Client: The target is a GNAT family protein from Stenotrophomonas: MQRSQLQYDNDRLLLGTFDADGILLDQLNVRLDCAHARSAELHWLHTVGCAQQRQLQATLRALCPFLFEQVGLRRVYSMLAPDASAQIVDTLHSIGFKQEGVLRDHHLDEAGWQDRQLYALTAPAWLQRQSAEN
The starting nanobody, numbered sequentially, is: QVQLQESGGGLVQAGGSLRLSCAASGSTSGIILMGWYRQAPGKQRELLASILRNGNANYADSVKDRFTISRDNAKNTVYLQINSLKPEDTAVYYCNSYRLTSGGELEQYWGQGTQVTVSS

In silico complex, binder last:
Amino acid sequence: MQRSQLQYDNDRLLLGTFDADGILLDQLNVRLDCAHARSAELHWLHTVGCAQQRQLQATLRALCPFLFEQVGLRRVYSMLAPDASAQIVDTLHSIGFKQEGVLRDHHLDEAGWQDRQLYALTAPAWLQRQSAEN
Amino acid sequence: QVQLQESGGGLVQAGGSLRLSCAASGSTSGIILMGWYRQAPGKQRELLASILRNGNANYADSVKDRFTISRDNAKNTVYLQINSLKPEDTAVYYCNSYRLTSGGELEQYWGQGTQVTVSS
């Protein structure tokens, strides 16, 4: 289990979400791409149980303002295995992520080569969504 | 816990320049982003610039041609060079930092602010 880290050259952020009692619910790795890309990849390292969707949504609702508005990213994305949990996919959709494509034979695991689905949310789409909610 | 101390504010004539400094102390090892905000009387606080530990900087469109953010990681200090000052730049300027805790939570810290007053 990885606690918080700053990995300067690759700009990785390891984030945890906790319930009201302080119990860790999931871990999220945010990999900040190079400066010119103005983008970051979200990678879920650990997710817990059936309460997961509300916690995942809360994590993204806290994280997206930070990434888009404070850090100033243009794009946030995730590459999910085709069998990624429906909870993760539903959470991404609820925040406004859109599927942009399928990356064929993008990941090798114990079952062989797997496709991955690319989901992304852009800063203009995020900002437009925030204005509509106001 | 992080403590932020701003300095370098003051009274300056229009067209002039100032360099603001913000020194961070305390639990600074987890600071991932530092930035500068300002708040004029009766207005909402607005982000001016932010800078990641690796030097990657973001600027508000309104100031990107006149303001420059930089940082000295060894001193845990962030700077804001503010040039070509206008009376509308008069505000309290606040330093801000985001710290990632060992438990993976983002915490936000604010300085007390430093006044910048631009006379015409």

Consultant: The structures and binding changes are all computed predictions, not measurements.

Client: What's the likely effect of the nanobody swaps N56→Y and L100→Y?

Consultant: Likely a gain in binding. In CDR2, N56 touches only the target's A35, whereas Y56 also reaches L32, R38, V71 and L73, a largely hydrophobic patch that plausibly suits a ring. In CDR3, position 100 moves from the target's L13 to L15. The pose shifts, and the binder's A57 backbone gains a hydrogen bond to target R38. The swaps share the credit, and this becomes the parent sequence.

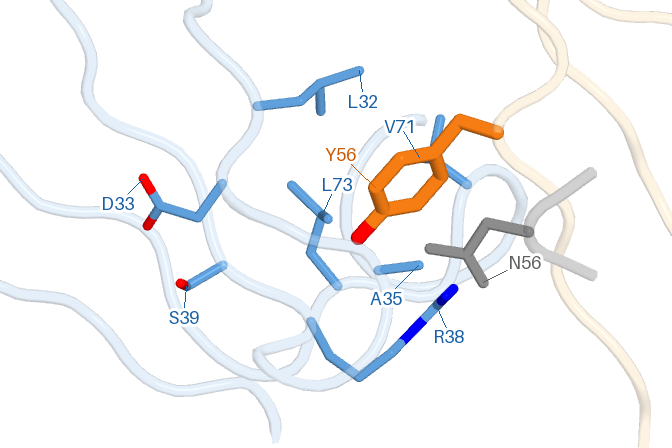
N56→Y beside target L32, A35, R38, V71 and L73, with the old side chain gray, the new one orange and target residues blue. Throughout, dashed lines are the polar contacts of just the one model drawn; the discussion ignores those that don't recur across predictions.

Client: Explain how L33→I with A57→L changes binding.

Consultant: It sharply erodes predicted binding. In CDR1, I33 keeps leucine's contacts with target F66 and Q70 and adds V71, while L57 keeps the backbone bond to R38. The binder's Y56 trades its packing against R38 for a hydrogen bond to the target's D33 backbone. These small changes don't explain so large a loss. The parent sequence stays.

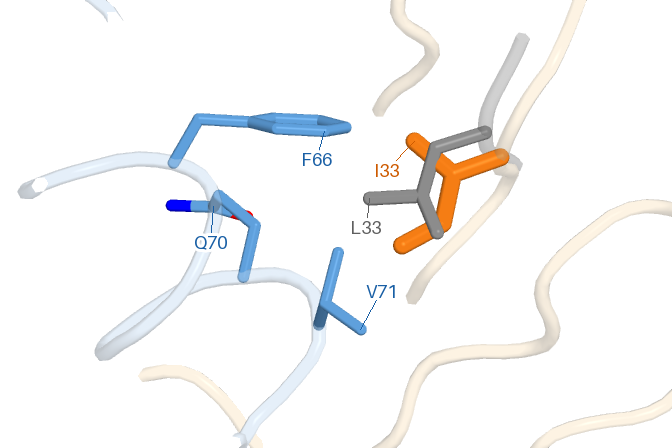
L33→I beside target F66, Q70 and V71.

Client: Is the variant with S50→Y, Y56→S and Y100→T a stronger binder?

Consultant: No, it's predicted to be much weaker, with no reliable placement on the target. Both new tyrosines give way to small side chains, and a bulky ring replaces the CDR2 serine that hydrogen-bonds to the target's Q70 backbone. Lost packing, crowding or both could be responsible.

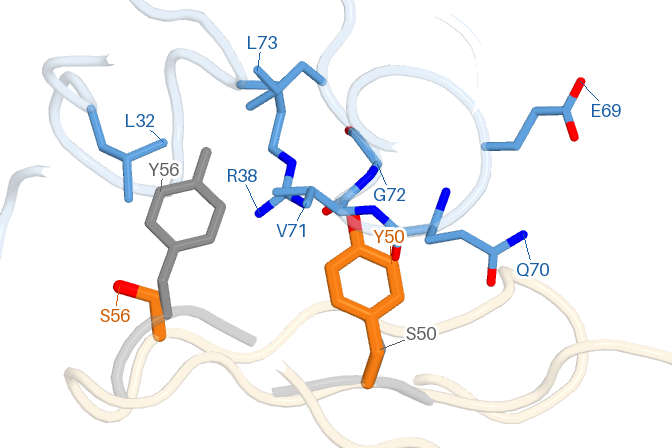
Y56→S and S50→Y, laid onto the parent's pose, near target R38, Q70, V71 and L73.

Client: What's the likely effect of L52→R and Y100→D?

Consultant: Likely a large loss, and the binding arrangement becomes uncertain. In the parent sequence, CDR2's L52 rests against target V71, and Y100 against target L15. Both swaps bring charge to a hydrophobic contact, where shedding water is probably costly.

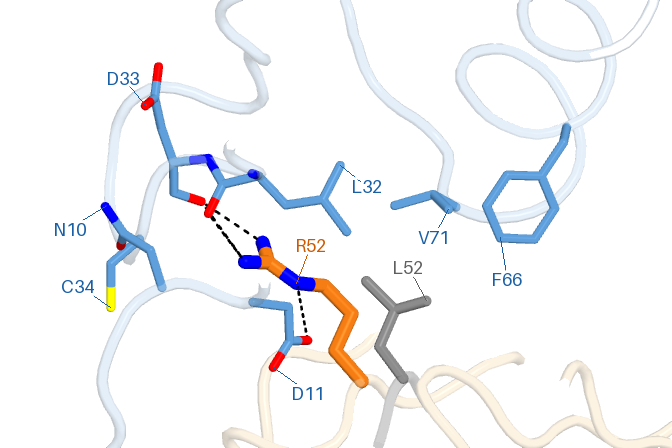
L52→R near target D11, L32, F66 and V71.

Client: How does I32→T with Y56→W change binding?

Consultant: It's expected to erode binding badly, leaving no dependable pose. Threonine is smaller and more polar than the CDR1 isoleucine lying against target F66. Tryptophan stays aromatic but may be too broad for tyrosine's place by target A35 and R38. Either could be at fault.

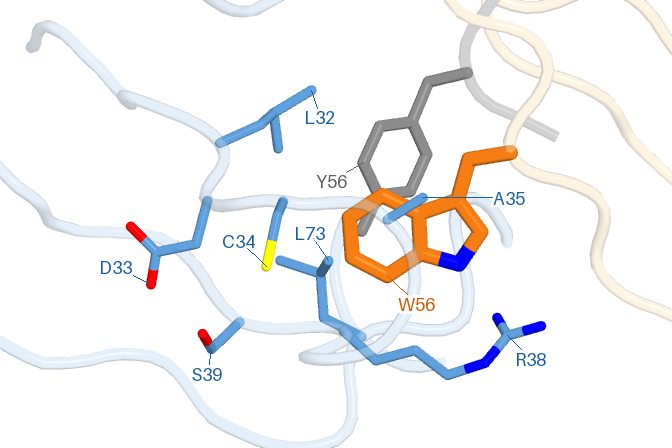
Y56→W near target L32, A35, R38 and L73.

Client: Is the S50→R, Y56→Q and Y98→I variant a stronger binder?

Consultant: No, far weaker in the prediction, and it finds no convincing fit. It removes the ring at 56 and the CDR3 ring of Y98, which lies against target F66 and Q70. Arginine may also be too long for serine's spot by the Q70 backbone.

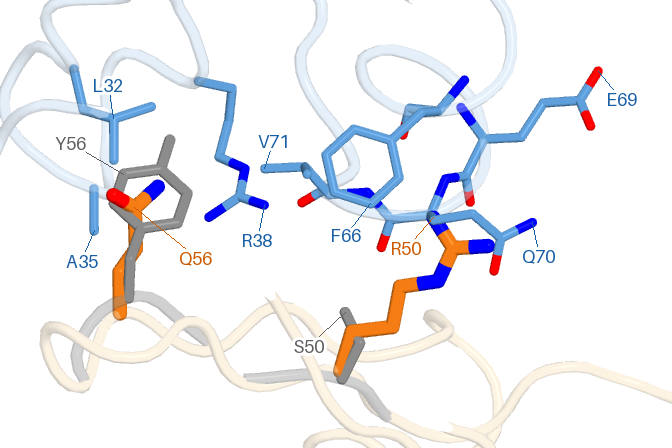
Y56→Q and S50→R, laid onto the parent's pose, near target R38, F66, Q70 and V71.

Client: What's the likely effect of R99→E, L106→F and E107→V in CDR3?

Consultant: Likely a gain. L106 touches target L63 and F66, and the larger F106 adds L6 and A62. Positions 99 and 107 make no lasting target contact before or after, so fuller hydrophobic packing is a reasonable explanation, though those swaps could help indirectly. The binder's I32 and N54 also pick up contacts with target Y8, and L33 with V71, while Y56 loses target L32. All three swaps enter the parent sequence.

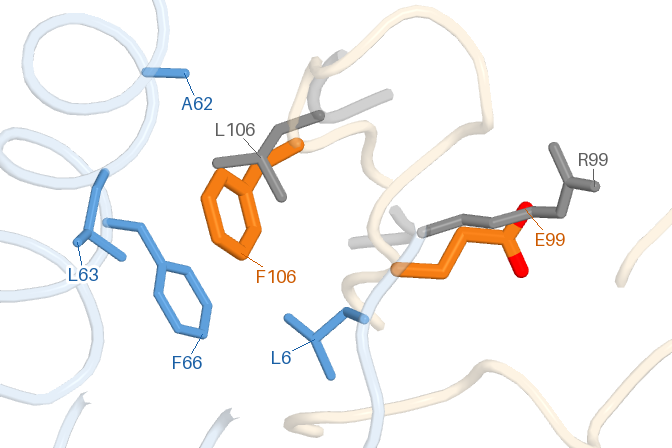
L106→F and R99→E, with target L6, A62, L63 and F66.

Client: Explain briefly what Y56→N with Y100→L does to binding.

Consultant: It strongly erodes predicted binding. Restoring these starting residues leaves N56 touching only target C34, instead of A35, R38, V71 and L73. L100 keeps target L15 but misses S4, Q5 and L6, which Y100 reaches by now. The binder's N54, N58 and Y98 also lose hydrogen bonds. As a pair, the tyrosines seem to support the wider interface.

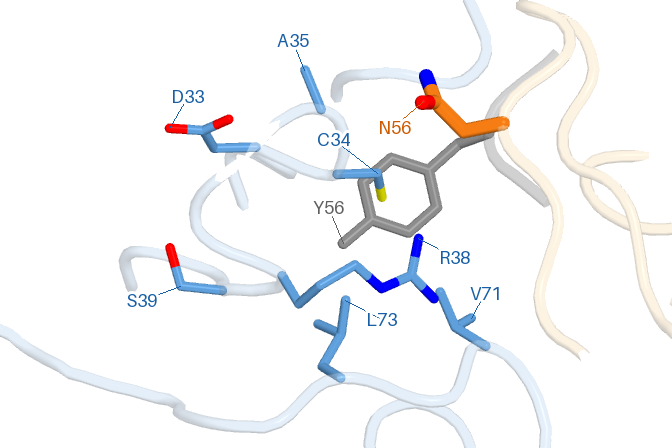
Y56→N near target C34, A35, R38, V71 and L73.

Client: Is the A57→Q and S102→D variant a stronger binder?

Consultant: No, it's predicted to bind about as well. Position 57 still hydrogen-bonds to target R38, and CDR3's position 102 to the target's S4 backbone. Both use their own backbones, which may be why these side chains make little difference. The parent sequence is unchanged.

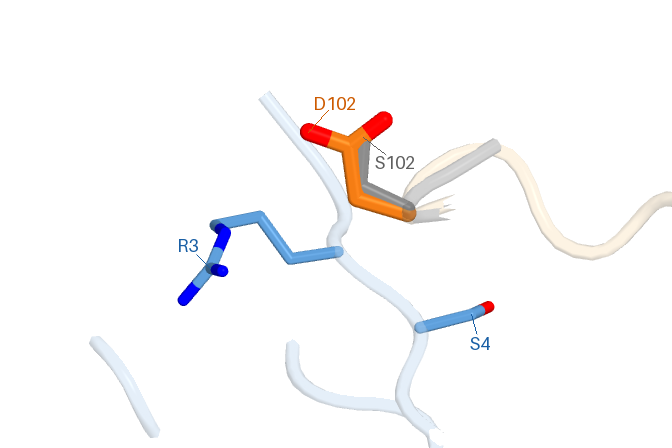
S102→D beside target R3 and S4.

Client: What's the likely effect of L33→H and S102→V?

Consultant: Likely a large loss. Like leucine, H33 touches target F66 and Q70, and it adds a hydrogen bond to the Q70 backbone, but it loses V71. V102 keeps the backbone bond to target S4. Despite new contacts elsewhere, the binder's N54 and N58 lose their bonds to target Y8 and R38. A polar ring may sit poorly here, though valine could contribute.

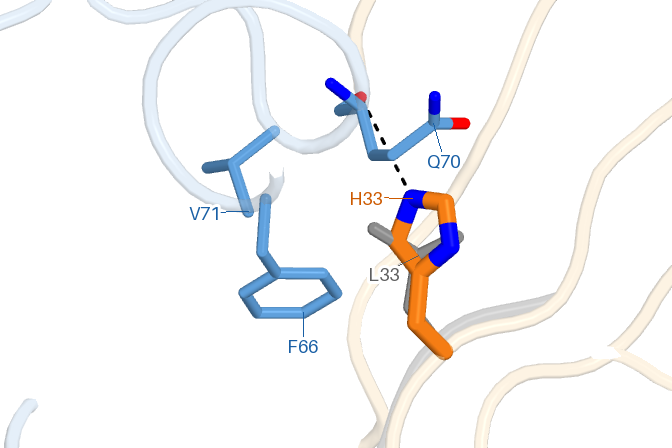
L33→H beside target F66, Q70 and V71.

Client: How does S102→T with F106→Y change binding?

Consultant: It erodes modelled binding severely, and no trustworthy pose emerges. Tyrosine would bring a hydroxyl among target L6, A62, L63 and F66, perhaps without a partner. Threonine, like valine before it, branches next to the backbone and might disturb the loop by target S4.

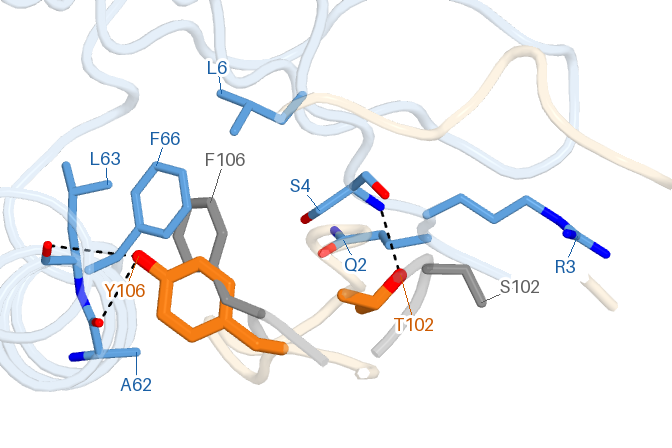
F106→Y and S102→T near target S4, L6, A62, L63 and F66.

Client: Does the I32→A, Y56→N and Y100→L variant bind more strongly?

Consultant: No, it's expected to be much weaker. Removing both tyrosines is already costly, and now even the pose is in doubt. Alanine probably can't cover target L6, Y8 and F66 as isoleucine does, which may explain the difference.

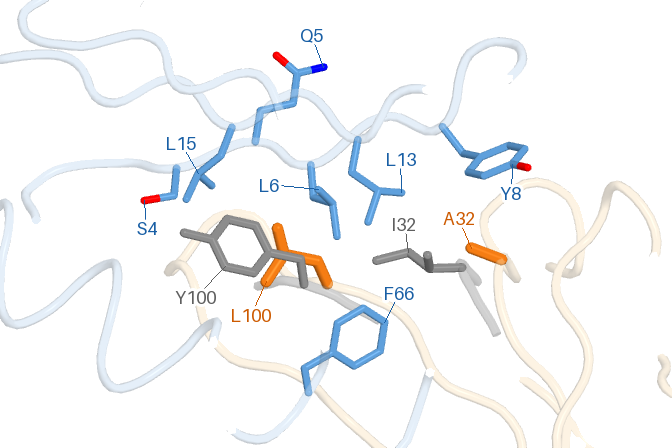
Y100→L and I32→A near target L6, Y8, L15 and F66.

Client: What's the likely effect of R53→I and A57→R in CDR2?

Consultant: Likely a gain. I53 lies against target Y8 as arginine does, perhaps suiting the ring better without a charge, and R57 keeps the backbone bond to R38. The binder's L52 gains target L13 and F66, N54 switches its hydrogen bonding from Y8 to the D9 backbone, and I32 loses Y8. The loop may settle better, though neither swap is isolated. Both join the parent sequence.

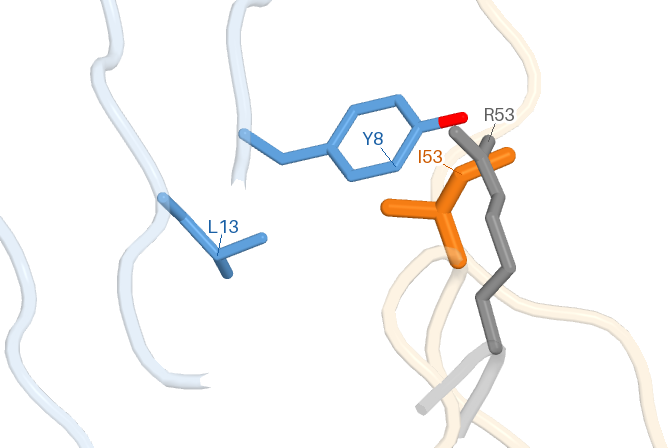
R53→I beside target Y8 and L13.

Client: How do I53→W, N54→Y and N58→Q change binding?

Consultant: They greatly erode predicted binding. W53 adds target L13, L32 and a bond to the N10 backbone, but Y54, though touching N10 and L32, lacks asparagine's bonds to the D9 and N10 backbone. Q58 keeps its hydrogen bonds yet loses target V71 and G72. The pose shifts, taking the binder's S50 off Q70 and L52 off L13 and F66. The extra bulk seems to displace CDR2.

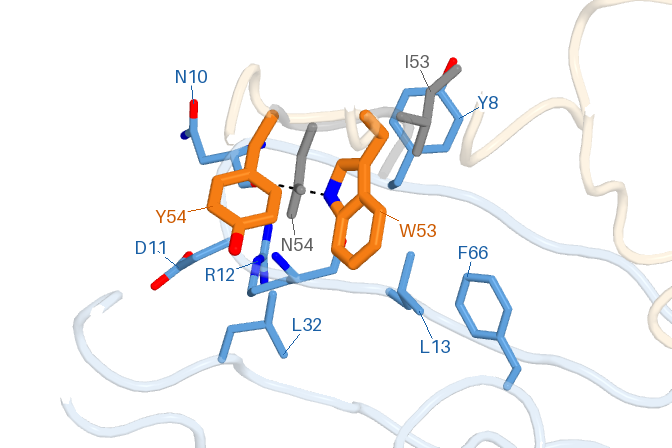
I53→W and N54→Y near target Y8, N10, L13 and L32.

Client: Is the L33→Y and S50→R variant a stronger binder?

Consultant: No, it's predicted to be far weaker, with no credible docked position. L33 nestles against target F66, Q70 and V71, and S50 bonds to the Q70 backbone. Enlarging both probably overcrowds that stretch of helix.

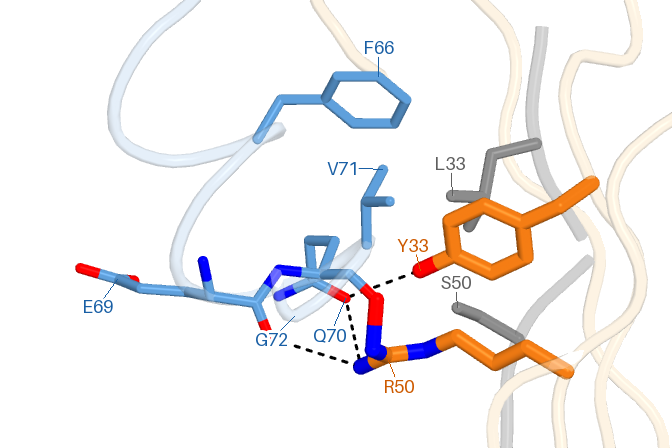
L33→Y and S50→R, laid out near target F66, Q70 and V71.

Client: Which design comes out best?

Consultant: The one carrying R53→I, N56→Y, A57→R, R99→E, L100→Y, L106→F and E107→V, with a confidently modelled interface and far better predicted binding than the start: QVQLQESGGGLVQAGGSLRLSCAASGSTSGIILMGWYRQAPGKQRELLASILINGYRNYADSVKDRFTISRDNAKNTVYLQINSLKPEDTAVYYCNSYEYTSGGEFVQYWGQGTQVTVSS

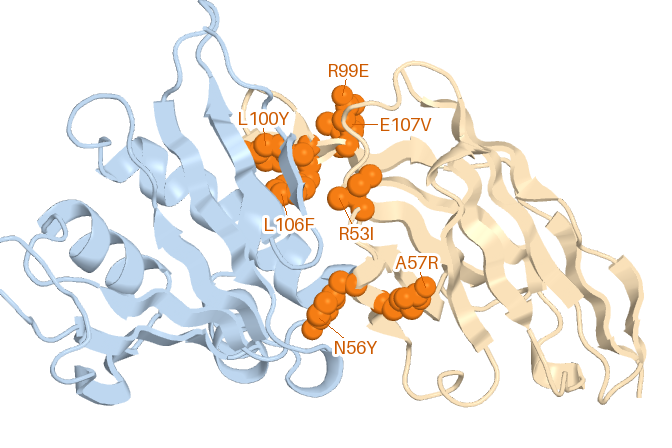
The final complex, with the target pale blue, the binder pale orange and side chains that differ from the start as orange spheres.

Client: What does this target want from a binder?

Consultant: The predictions favor hydrophobic cover around the target's F66 and V71, supplied by the binder's I32, L33, L52, Y98 and F106, with I53 against target Y8. They favor tyrosine at 56, for the target's patch from L32 to L73, and at 100, which ends up against target Q5, L15 and G16 and hydrogen-bonded to T17.

Compact polar residues complete the fit: the binder's S50, N54 and N58 bond to the target's backbone, while framework Y37 bonds to target Q70. Positions 57 and 102 bind through their backbones and tolerate some variation.

Because the swaps come in groups, individual preferences remain inferences. The predictions lean against removing the paired tyrosines, shrinking I32, replacing L33, adding bulk at 50 or 54, and bringing charged or polar groups into the hydrophobic contacts at 52 and 106.